User: The target is a RelE/StbE family addiction module toxin from Pseudomonadota.

Target sequence: MLVIEWTVHALTDVDNIIDFIFDDNPNAAFEMDLLIHDSVQHLAALPYIGRKGRVENTREYVIHPNYLIIYEIALNHLRILSVLHVRKEYP

Starting nanobody, numbered sequentially along the chain: EVQLVESGGGVVQPGRSLRLSCAASGFTFSGSYMHWVRQAPGKGLEWIGYITYTGTARYNPSLKSLVTISRDDSTNTLYLQMNSLRAEDTAIYYCAKNKDGVITLELTEENFYWGKGTLVTVSS

Computed backbone of the complex, before any changes:
Amino acid sequence: MLVIEWTVHALTDVDNIIDFIFDDNPNAAFEMDLLIHDSVQHLAALPYIGRKGRVENTREYVIHPNYLIIYEIALNHLRILSVLHVRKEYP
Amino acid sequence: EVQLVESGGGVVQPGRSLRLSCAASGFTFSGSYMHWVRQAPGKGLEWIGYITYTGTARYNPSLKSLVTISRDDSTNTLYLQMNSLRAEDTAIYYCAKNKDGVITLELTEENFYWGKGTLVTVSS
Repeated sequence: MLVIEWTVHALTDVDNIIDFIFDDNPNAAFEMDLLIHDSVQHLAALPYIGRKGRVENTREYVIHPNYLIIYEIALNHLRILSVLHVRKEYP
Repeated sequence: EVQLVESGGGVVQPGRSLRLSCAASGFTFSGSYMHWVRQAPGKGLEWIGYITYTGTARYNPSLKSLVTISRDDSTNTLYLQMNSLRAEDTAIYYCAKNKDGVITLELTEENFYWGKGTLVTVSS
């Protein structure tokens, strides 16, 4: 498994997503938080299952109908760059 | 066997800080989400927050300015730092872990393994 490195930006993305859900449904927020973190563990084991991202040297992995992870693969690291809505434009 | 043992409770004056510990055994602590829960005298259980296995903590909105949850995976220990304590923070504090395959914040014996609790009394 690759070593997981969370960027501050990606952690902030997760916080914003979870805080938004938590206002209406704390259980759904907990489920999404667990899904995001479990998906990153899955990527660390199988880092090439995502598709090529819009930015060079990045990849995308859809974790939920509405959300995806943007990440990059380095020698021994999986670097989590963003977590965002599937229809959101980026960079 | 999952075991959770809280410690660090006691009598503290209002405005002071206190750090609680939870020693965990019988499961892979580093791969687990961990929770803090409290119960004030005569009240129901109040979920304080959880911490992910990456160390990110999430809090009950009503409490998040008061508390900090942290973990030390090298010692299998969960922590709760409480600051600016008030009389209303008097409660039994529990650490908890969801049972395998149970993904819920519904605070029951069916859904969680529970510690014995540690009593915190905030009093002059």

All structures and outcomes here are computed predictions, not measurements, and real binding may differ.

True or false: the nanobody's Ile103→Pro variant is predicted to outperform the starting sequence.

Expert: False, the two are predicted to tie. Ile103 in CDR3 rests against the target's Phe30, Glu31 and Leu34, whereas proline only grazes these and Asn27. Elsewhere, some polar contacts form and others break. The isoleucine's packing seems dispensable, and the starting design remains the parent sequence.

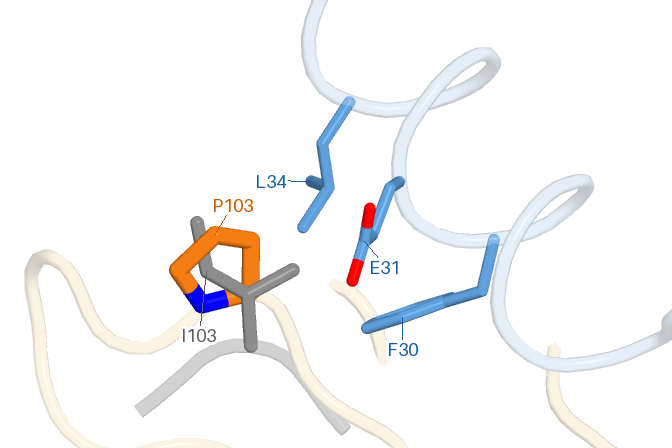
Ile103→Pro, with the old side chain in gray, the new one in orange and target residues Phe30, Glu31 and Leu34 in blue. Here and below, any dashes link polar atoms that lie close in one sampled model; the text goes by what most predictions agree on, which may be fewer bonds.

User: Does the Tyr50→Met variant outperform the parent sequence in predicted binding?

Expert: No, it is predicted to do far worse. Tyr50 in CDR2 lies against the target's Phe30 and Asp33 and hydrogen-bonds to that aspartate. Methionine has neither the ring nor the hydroxyl, which may explain the drop, but this complex is modelled too uncertainly to describe its contacts.

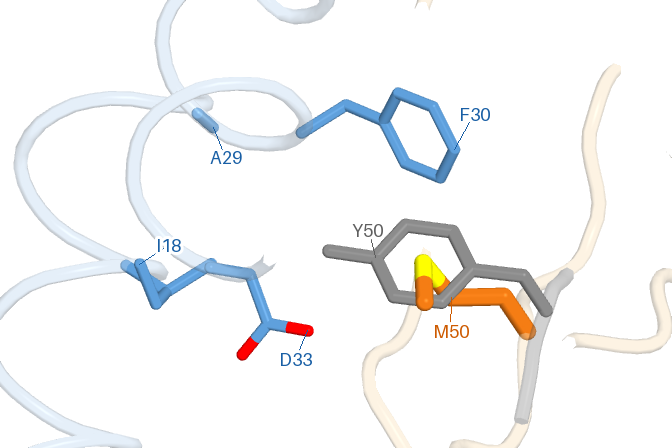
Tyr50→Met beside target residues Ile18, Ala29, Phe30 and Asp33.

User: Is Tyr33→Phe expected to weaken binding?

Expert: No, it strengthens predicted binding greatly. Tyr33 in CDR1 contacts the target's Phe30 and Leu34, with hydrogen bonds to His37 and the Asp33 backbone. Phenylalanine gives up those bonds and fits against all four residues, while binder Thr54 loses contact with target His37. A buried hydroxyl must shed water, and its bonds here may not repay that cost. This variant becomes the parent sequence.

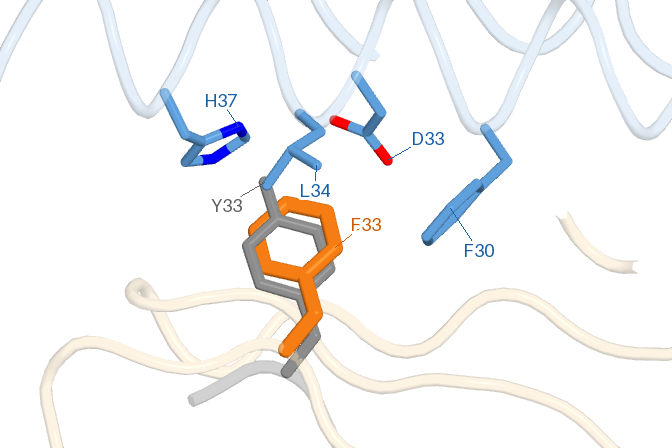
Tyr33→Phe with target residues Phe30, Asp33, Leu34 and His37.

User: If Asn98→Leu were made, would modelled binding suffer?

Expert: Yes, it is predicted to suffer. Both side chains at this CDR3 position meet the target's Phe30, so the contacts do not explain the loss. A greasier residue beside an aromatic ring is not automatically an advantage, and Asn98 stays.

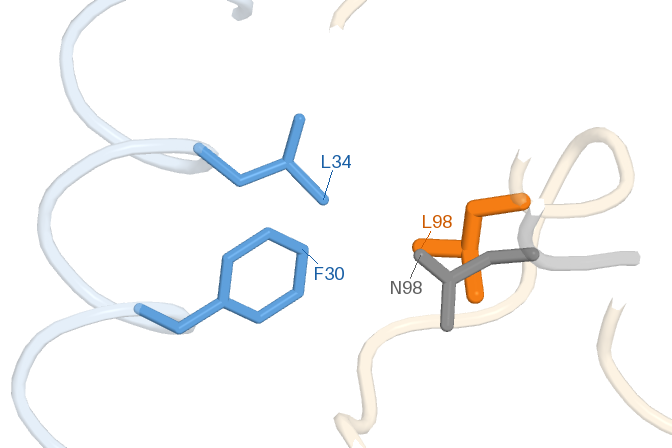
Asn98→Leu near the target's Phe30 and Leu34.

User: What is the expected binding outcome of Thr56→Arg?

Expert: Probably improved binding. Thr56 in CDR2 hardly reaches the target's Asp15. The longer, positively charged arginine forms a salt bridge with it and lies against target Leu11, a pairing of charge and packing that plausibly accounts for the gain. Binder Arg58 also gains packing against Asp15, and binder Tyr53 a hydrogen bond to target Gln41. Arg56 is carried forward.

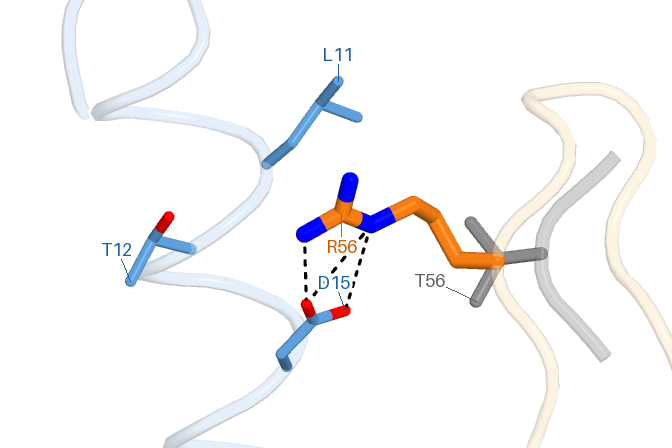
Thr56→Arg with the target's Leu11, Thr12 and Asp15.

User: True or false: the Phe33→Tyr variant would outperform this parent sequence in predicted binding.

Expert: False, it is predicted to fall far behind. The restored hydroxyl bonds to the backbone of target Asp33, but the ring no longer sits against His37, and binder Tyr53 loses its bond to target Gln41. The preference for phenylalanine holds with Arg56 present.

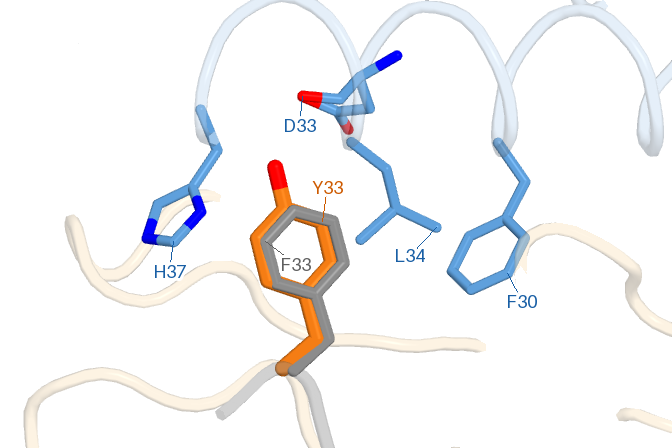
Phe33→Tyr among target residues Phe30, Asp33, Leu34 and His37.

User: Is the Tyr50→Met variant expected to outperform the parent sequence now that Phe33 and Arg56 are in place?

Expert: No, its predicted binding is much weaker. Methionine keeps contact with target Phe30 but loses both the packing and the hydrogen bond with Asp33. Binder Asn98 also parts from Phe30, and binder Tyr53 loses its bond to target Gln41. Hydrophobic contact alone seems insufficient at position 50.

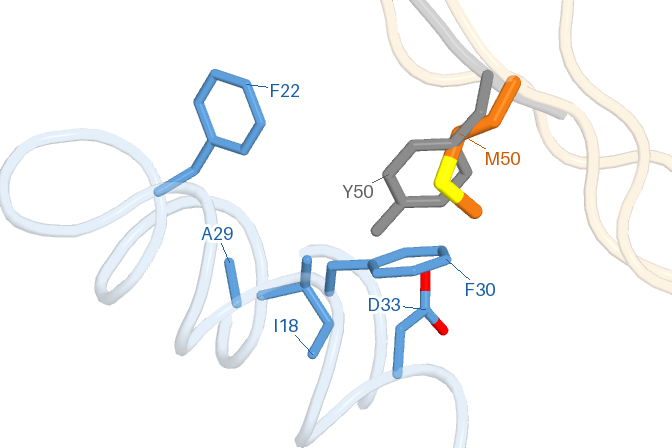
Tyr50→Met with target residues Ile18, Phe22, Ala29, Phe30 and Asp33.

User: Does Ile103→Val weaken predicted binding?

Expert: No, predicted binding looks unaffected. Valine is one carbon smaller but still reaches the target's Glu31 and Leu34, as isoleucine does in the parent sequence. The extra carbon appears to add little, and with no gain from the replacement, Ile103 stays.

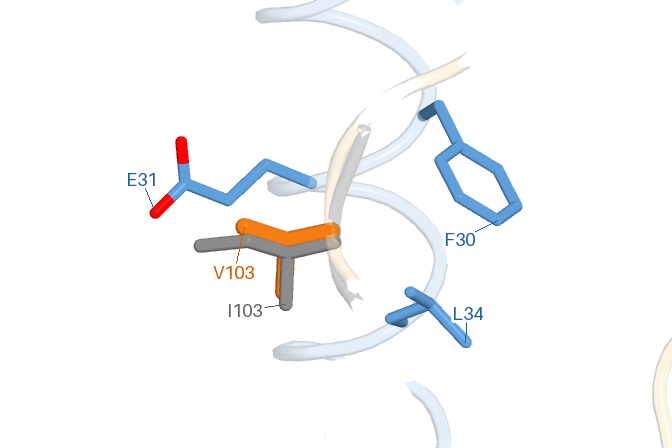
Ile103→Val beside the target's Phe30, Glu31 and Leu34.

User: If Tyr53→Pro were made, would binding be expected to suffer?

Expert: No, it is actually predicted to improve. Tyr53 in CDR2 touches the target's His37 and Gln41, hydrogen-bonding to Gln41 and the His37 backbone. Proline keeps only the packing against His37, so the contacts do not explain the gain. Its ring restricts the backbone and may hold the loop in a suitable shape. Pro53 joins the parent sequence.

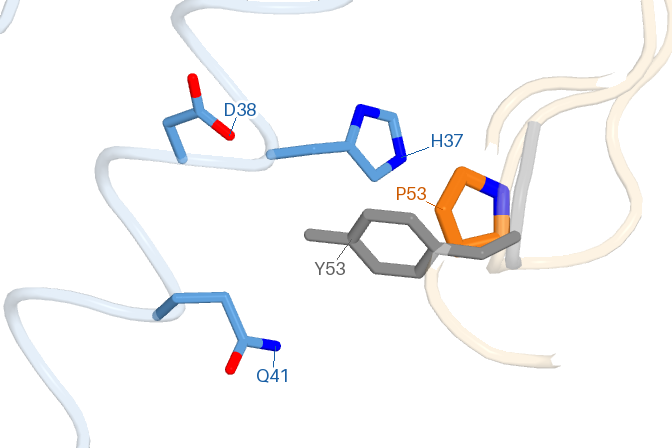
Tyr53→Pro with target residues His37, Asp38 and Gln41.

User: What is the expected binding outcome of Tyr50→Asp?

Expert: Probably greatly diminished binding. The short aspartate only skims target Phe30 and loses the hydrogen bond to Asp33, whose negative charge may repel it. The binder's arginines also rearrange: Arg58 trades its salt bridge with target Asp33 for one with Asp19, and Arg56 shifts its packing from target Leu11 to Asp15. Tyr50 is retained.

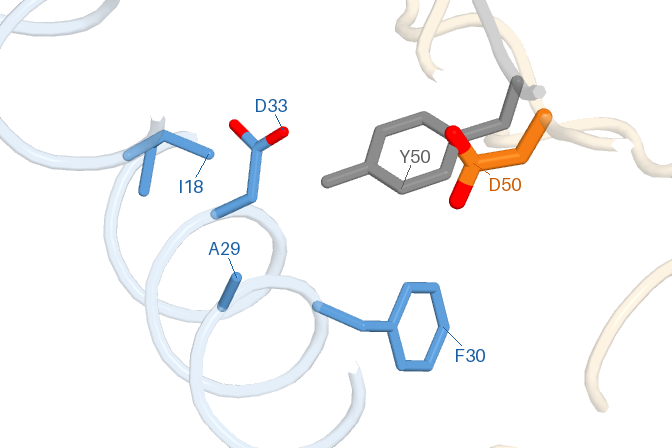
Tyr50→Asp near target residues Ile18, Ala29, Phe30 and Asp33.

User: True or false: the Ile103→Gly variant is predicted to bind better than the parent sequence.

Expert: False, the predictions are about level. Removing the side chain gives up packing against the target's Glu31 and Leu34, leaving only glancing contact with these, Asn27 and Phe30. Together with proline and valine, this suggests that position 103 touches the target without contributing much. The parent sequence is unchanged.

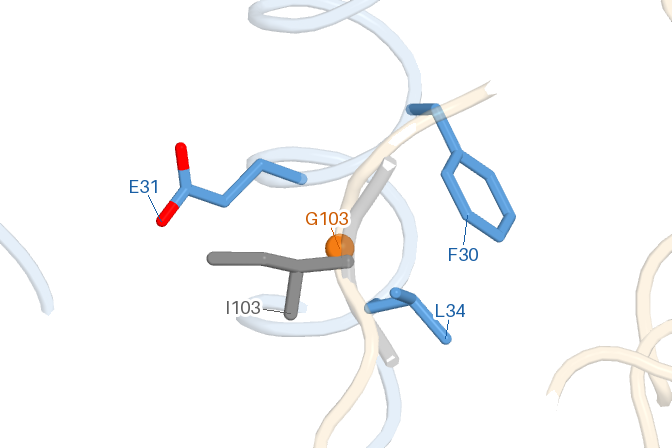
Ile103→Gly with the target's Phe30, Glu31 and Leu34.

User: Does the Val102→Leu variant outperform the parent sequence in modelled binding?

Expert: No, it is predicted to underperform. Val102 in CDR3 only brushes the target's Phe30 and Leu34, and leucine brushes Leu34 alone. Such marginal contacts say little about the cause, though the larger side chain might disturb the loop's shape.

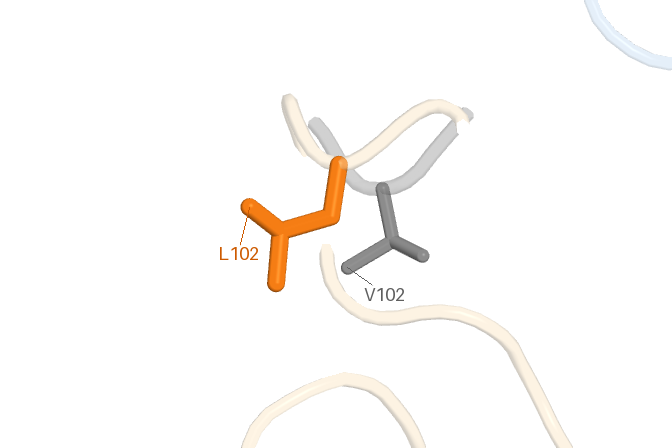
Val102→Leu, with no target residue close enough to be drawn.

User: Is Tyr59→Val predicted to weaken binding?

Expert: No, computed binding is about the same. Tyrosine and valine at this CDR2 position both make only faint contact with target Phe22, so the ring probably does little at the interface. The replacement is not carried forward.

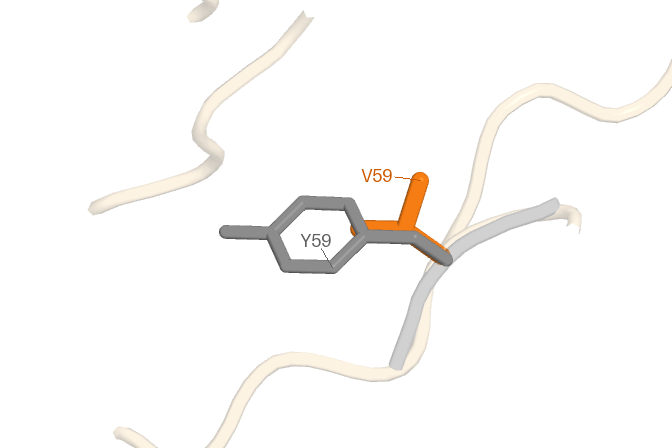
Tyr59→Val, with no target residue near enough to appear.

User: If Thr54→Ile were made, would predicted binding suffer?

Expert: No, it is expected to hold steady. Thr54 in CDR2 sits against the target's Trp6 and Leu11, while isoleucine keeps only Trp6. Greater hydrophobicity may offset the lost contact, or the position may simply be tolerant. Thr54 stays.

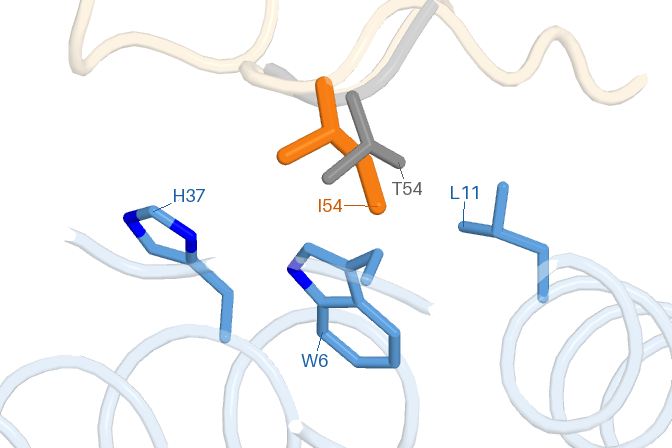
Thr54→Ile beside target residues Trp6, Leu11 and His37.

User: What is the expected binding outcome of Val102→Trp?

Expert: Probably diminished binding. Despite its size, tryptophan only grazes the target's Phe30 and Leu34, just as valine does, so the contacts again offer no explanation. Since leucine also does worse, the loop may prefer a compact residue here.

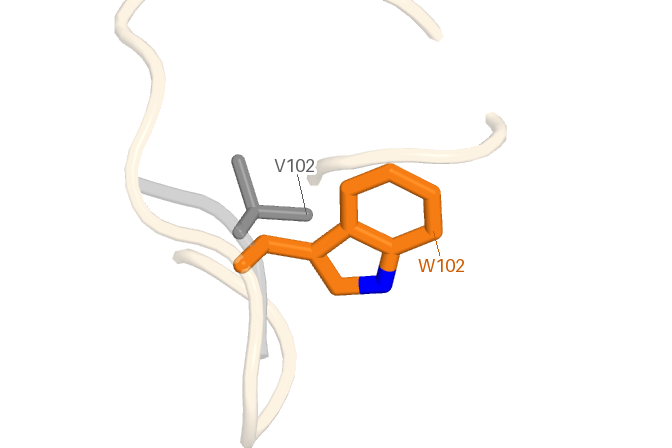
Val102→Trp, with no target residue within drawing distance.

User: True or false: with Pro53 present, the Phe33→Tyr variant is expected to outperform the parent sequence.

Expert: False, it is predicted to bind far more weakly. Tyrosine hydrogen-bonds to the target's His37 and Asp33 backbone, but its packing against His37 is lost. Binder Pro53 also leaves His37, and binder Thr54 leaves target Trp6 and Leu11. The hydroxyl seems to hinder a close fit, even when it finds bonding partners.

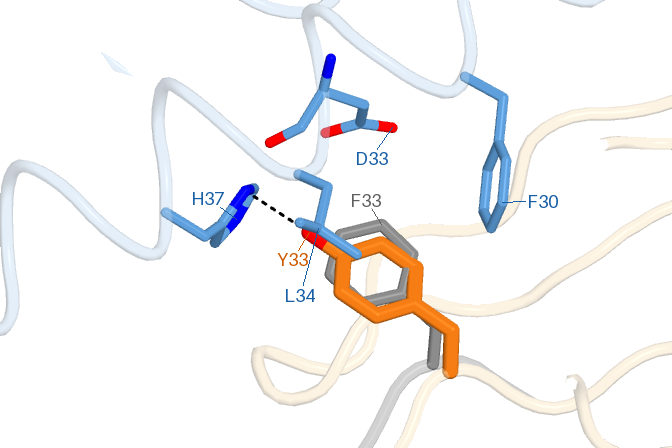
Phe33→Tyr beside the target's Phe30, Asp33, Leu34 and His37.

User: Does the Arg58→His variant outperform the parent sequence in predicted binding?

Expert: No, it is predicted to underperform by a wide margin. Arg58 in CDR2 lies along the target's Asp15, Ile18 and Phe22 and forms salt bridges with Asp15 and Asp33. Histidine, shorter and mostly uncharged, keeps Ile18 and Phe22 and hydrogen-bonds to target Asp19, but makes neither bridge. Binder Arg56 picks up a bridge to target Asp33 and packing against Val14 and Asp15, apparently too little to compensate.

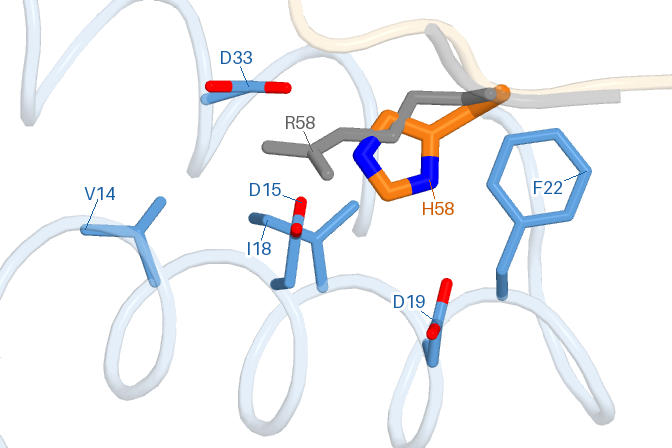
Arg58→His with target residues Val14, Asp15, Ile18, Asp19, Phe22 and Asp33.

User: Does Phe33→Leu weaken modelled binding?

Expert: Yes, it is predicted to, though less severely than tyrosine does. Leucine keeps contact with the target's Asp33 and Leu34 but misses Phe30 and His37. Among other shifts, the binder's framework Trp47 loses target Phe22, and binder Arg56 loses target Leu11. A nonpolar side chain seems to need the breadth of a ring to cover this patch, and Phe33 stays.

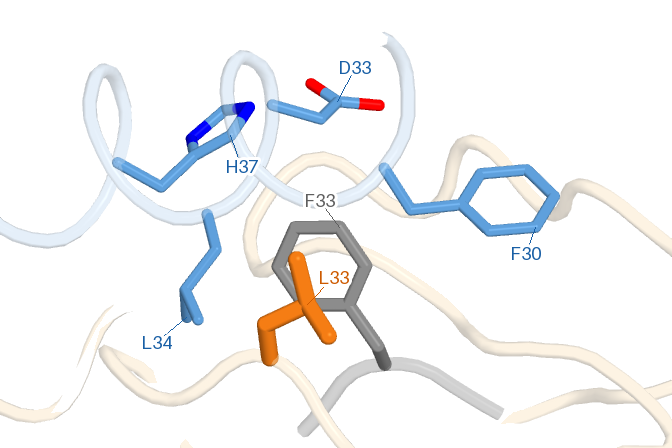
Phe33→Leu with target residues Phe30, Asp33, Leu34 and His37.

User: Which variant ranks best overall?

Expert: Tyr33→Phe/Thr56→Arg/Tyr53→Pro is predicted to bind far better than the starting nanobody, and its interface is modelled with confidence.

Its sequence: EVQLVESGGGVVQPGRSLRLSCAASGFTFSGSFMHWVRQAPGKGLEWIGYITPTGRARYNPSLKSLVTISRDDSTNTLYLQMNSLRAEDTAIYYCAKNKDGVITLELTEENFYWGKGTLVTVSS

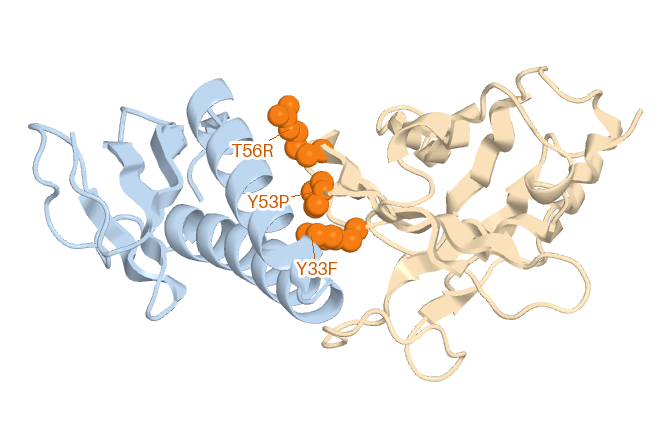
The whole final complex, with the target in pale blue, the binder in pale orange and the side chains that differ from the start as orange spheres.

User: What does this target want from a binder?

Expert: The predictions favor aromatic packing on the target helix bearing Phe30, Asp33, Leu34 and His37, together with positive charge facing its Asp15 and Asp33. On the binder, that means phenylalanine at 33 for a broad nonpolar ring, tyrosine at 50 for a ring plus a hydrogen bond, and arginines at 56 and 58 for salt bridges and packing. Proline is favored over tyrosine at 53.

Around these, binder His35 and Asn98 meet target Phe30, and binder Trp47 and Pro61 meet target Phe22. Binder Leu105 rests on target Pro26 and Phe30, with a backbone hydrogen bond to Asn27. Of these supporting residues only Asn98 is varied, so the importance of the rest is untested.

Binder positions 54, 59 and 103 tolerate the replacements tried, without gain. The predictions disfavor leucine at 33 or 98 and bulkier residues at 102. Above all, they argue against adding a hydroxyl to the ring at 33, replacing Tyr50 with methionine or aspartate, and giving up the salt bridges of Arg58.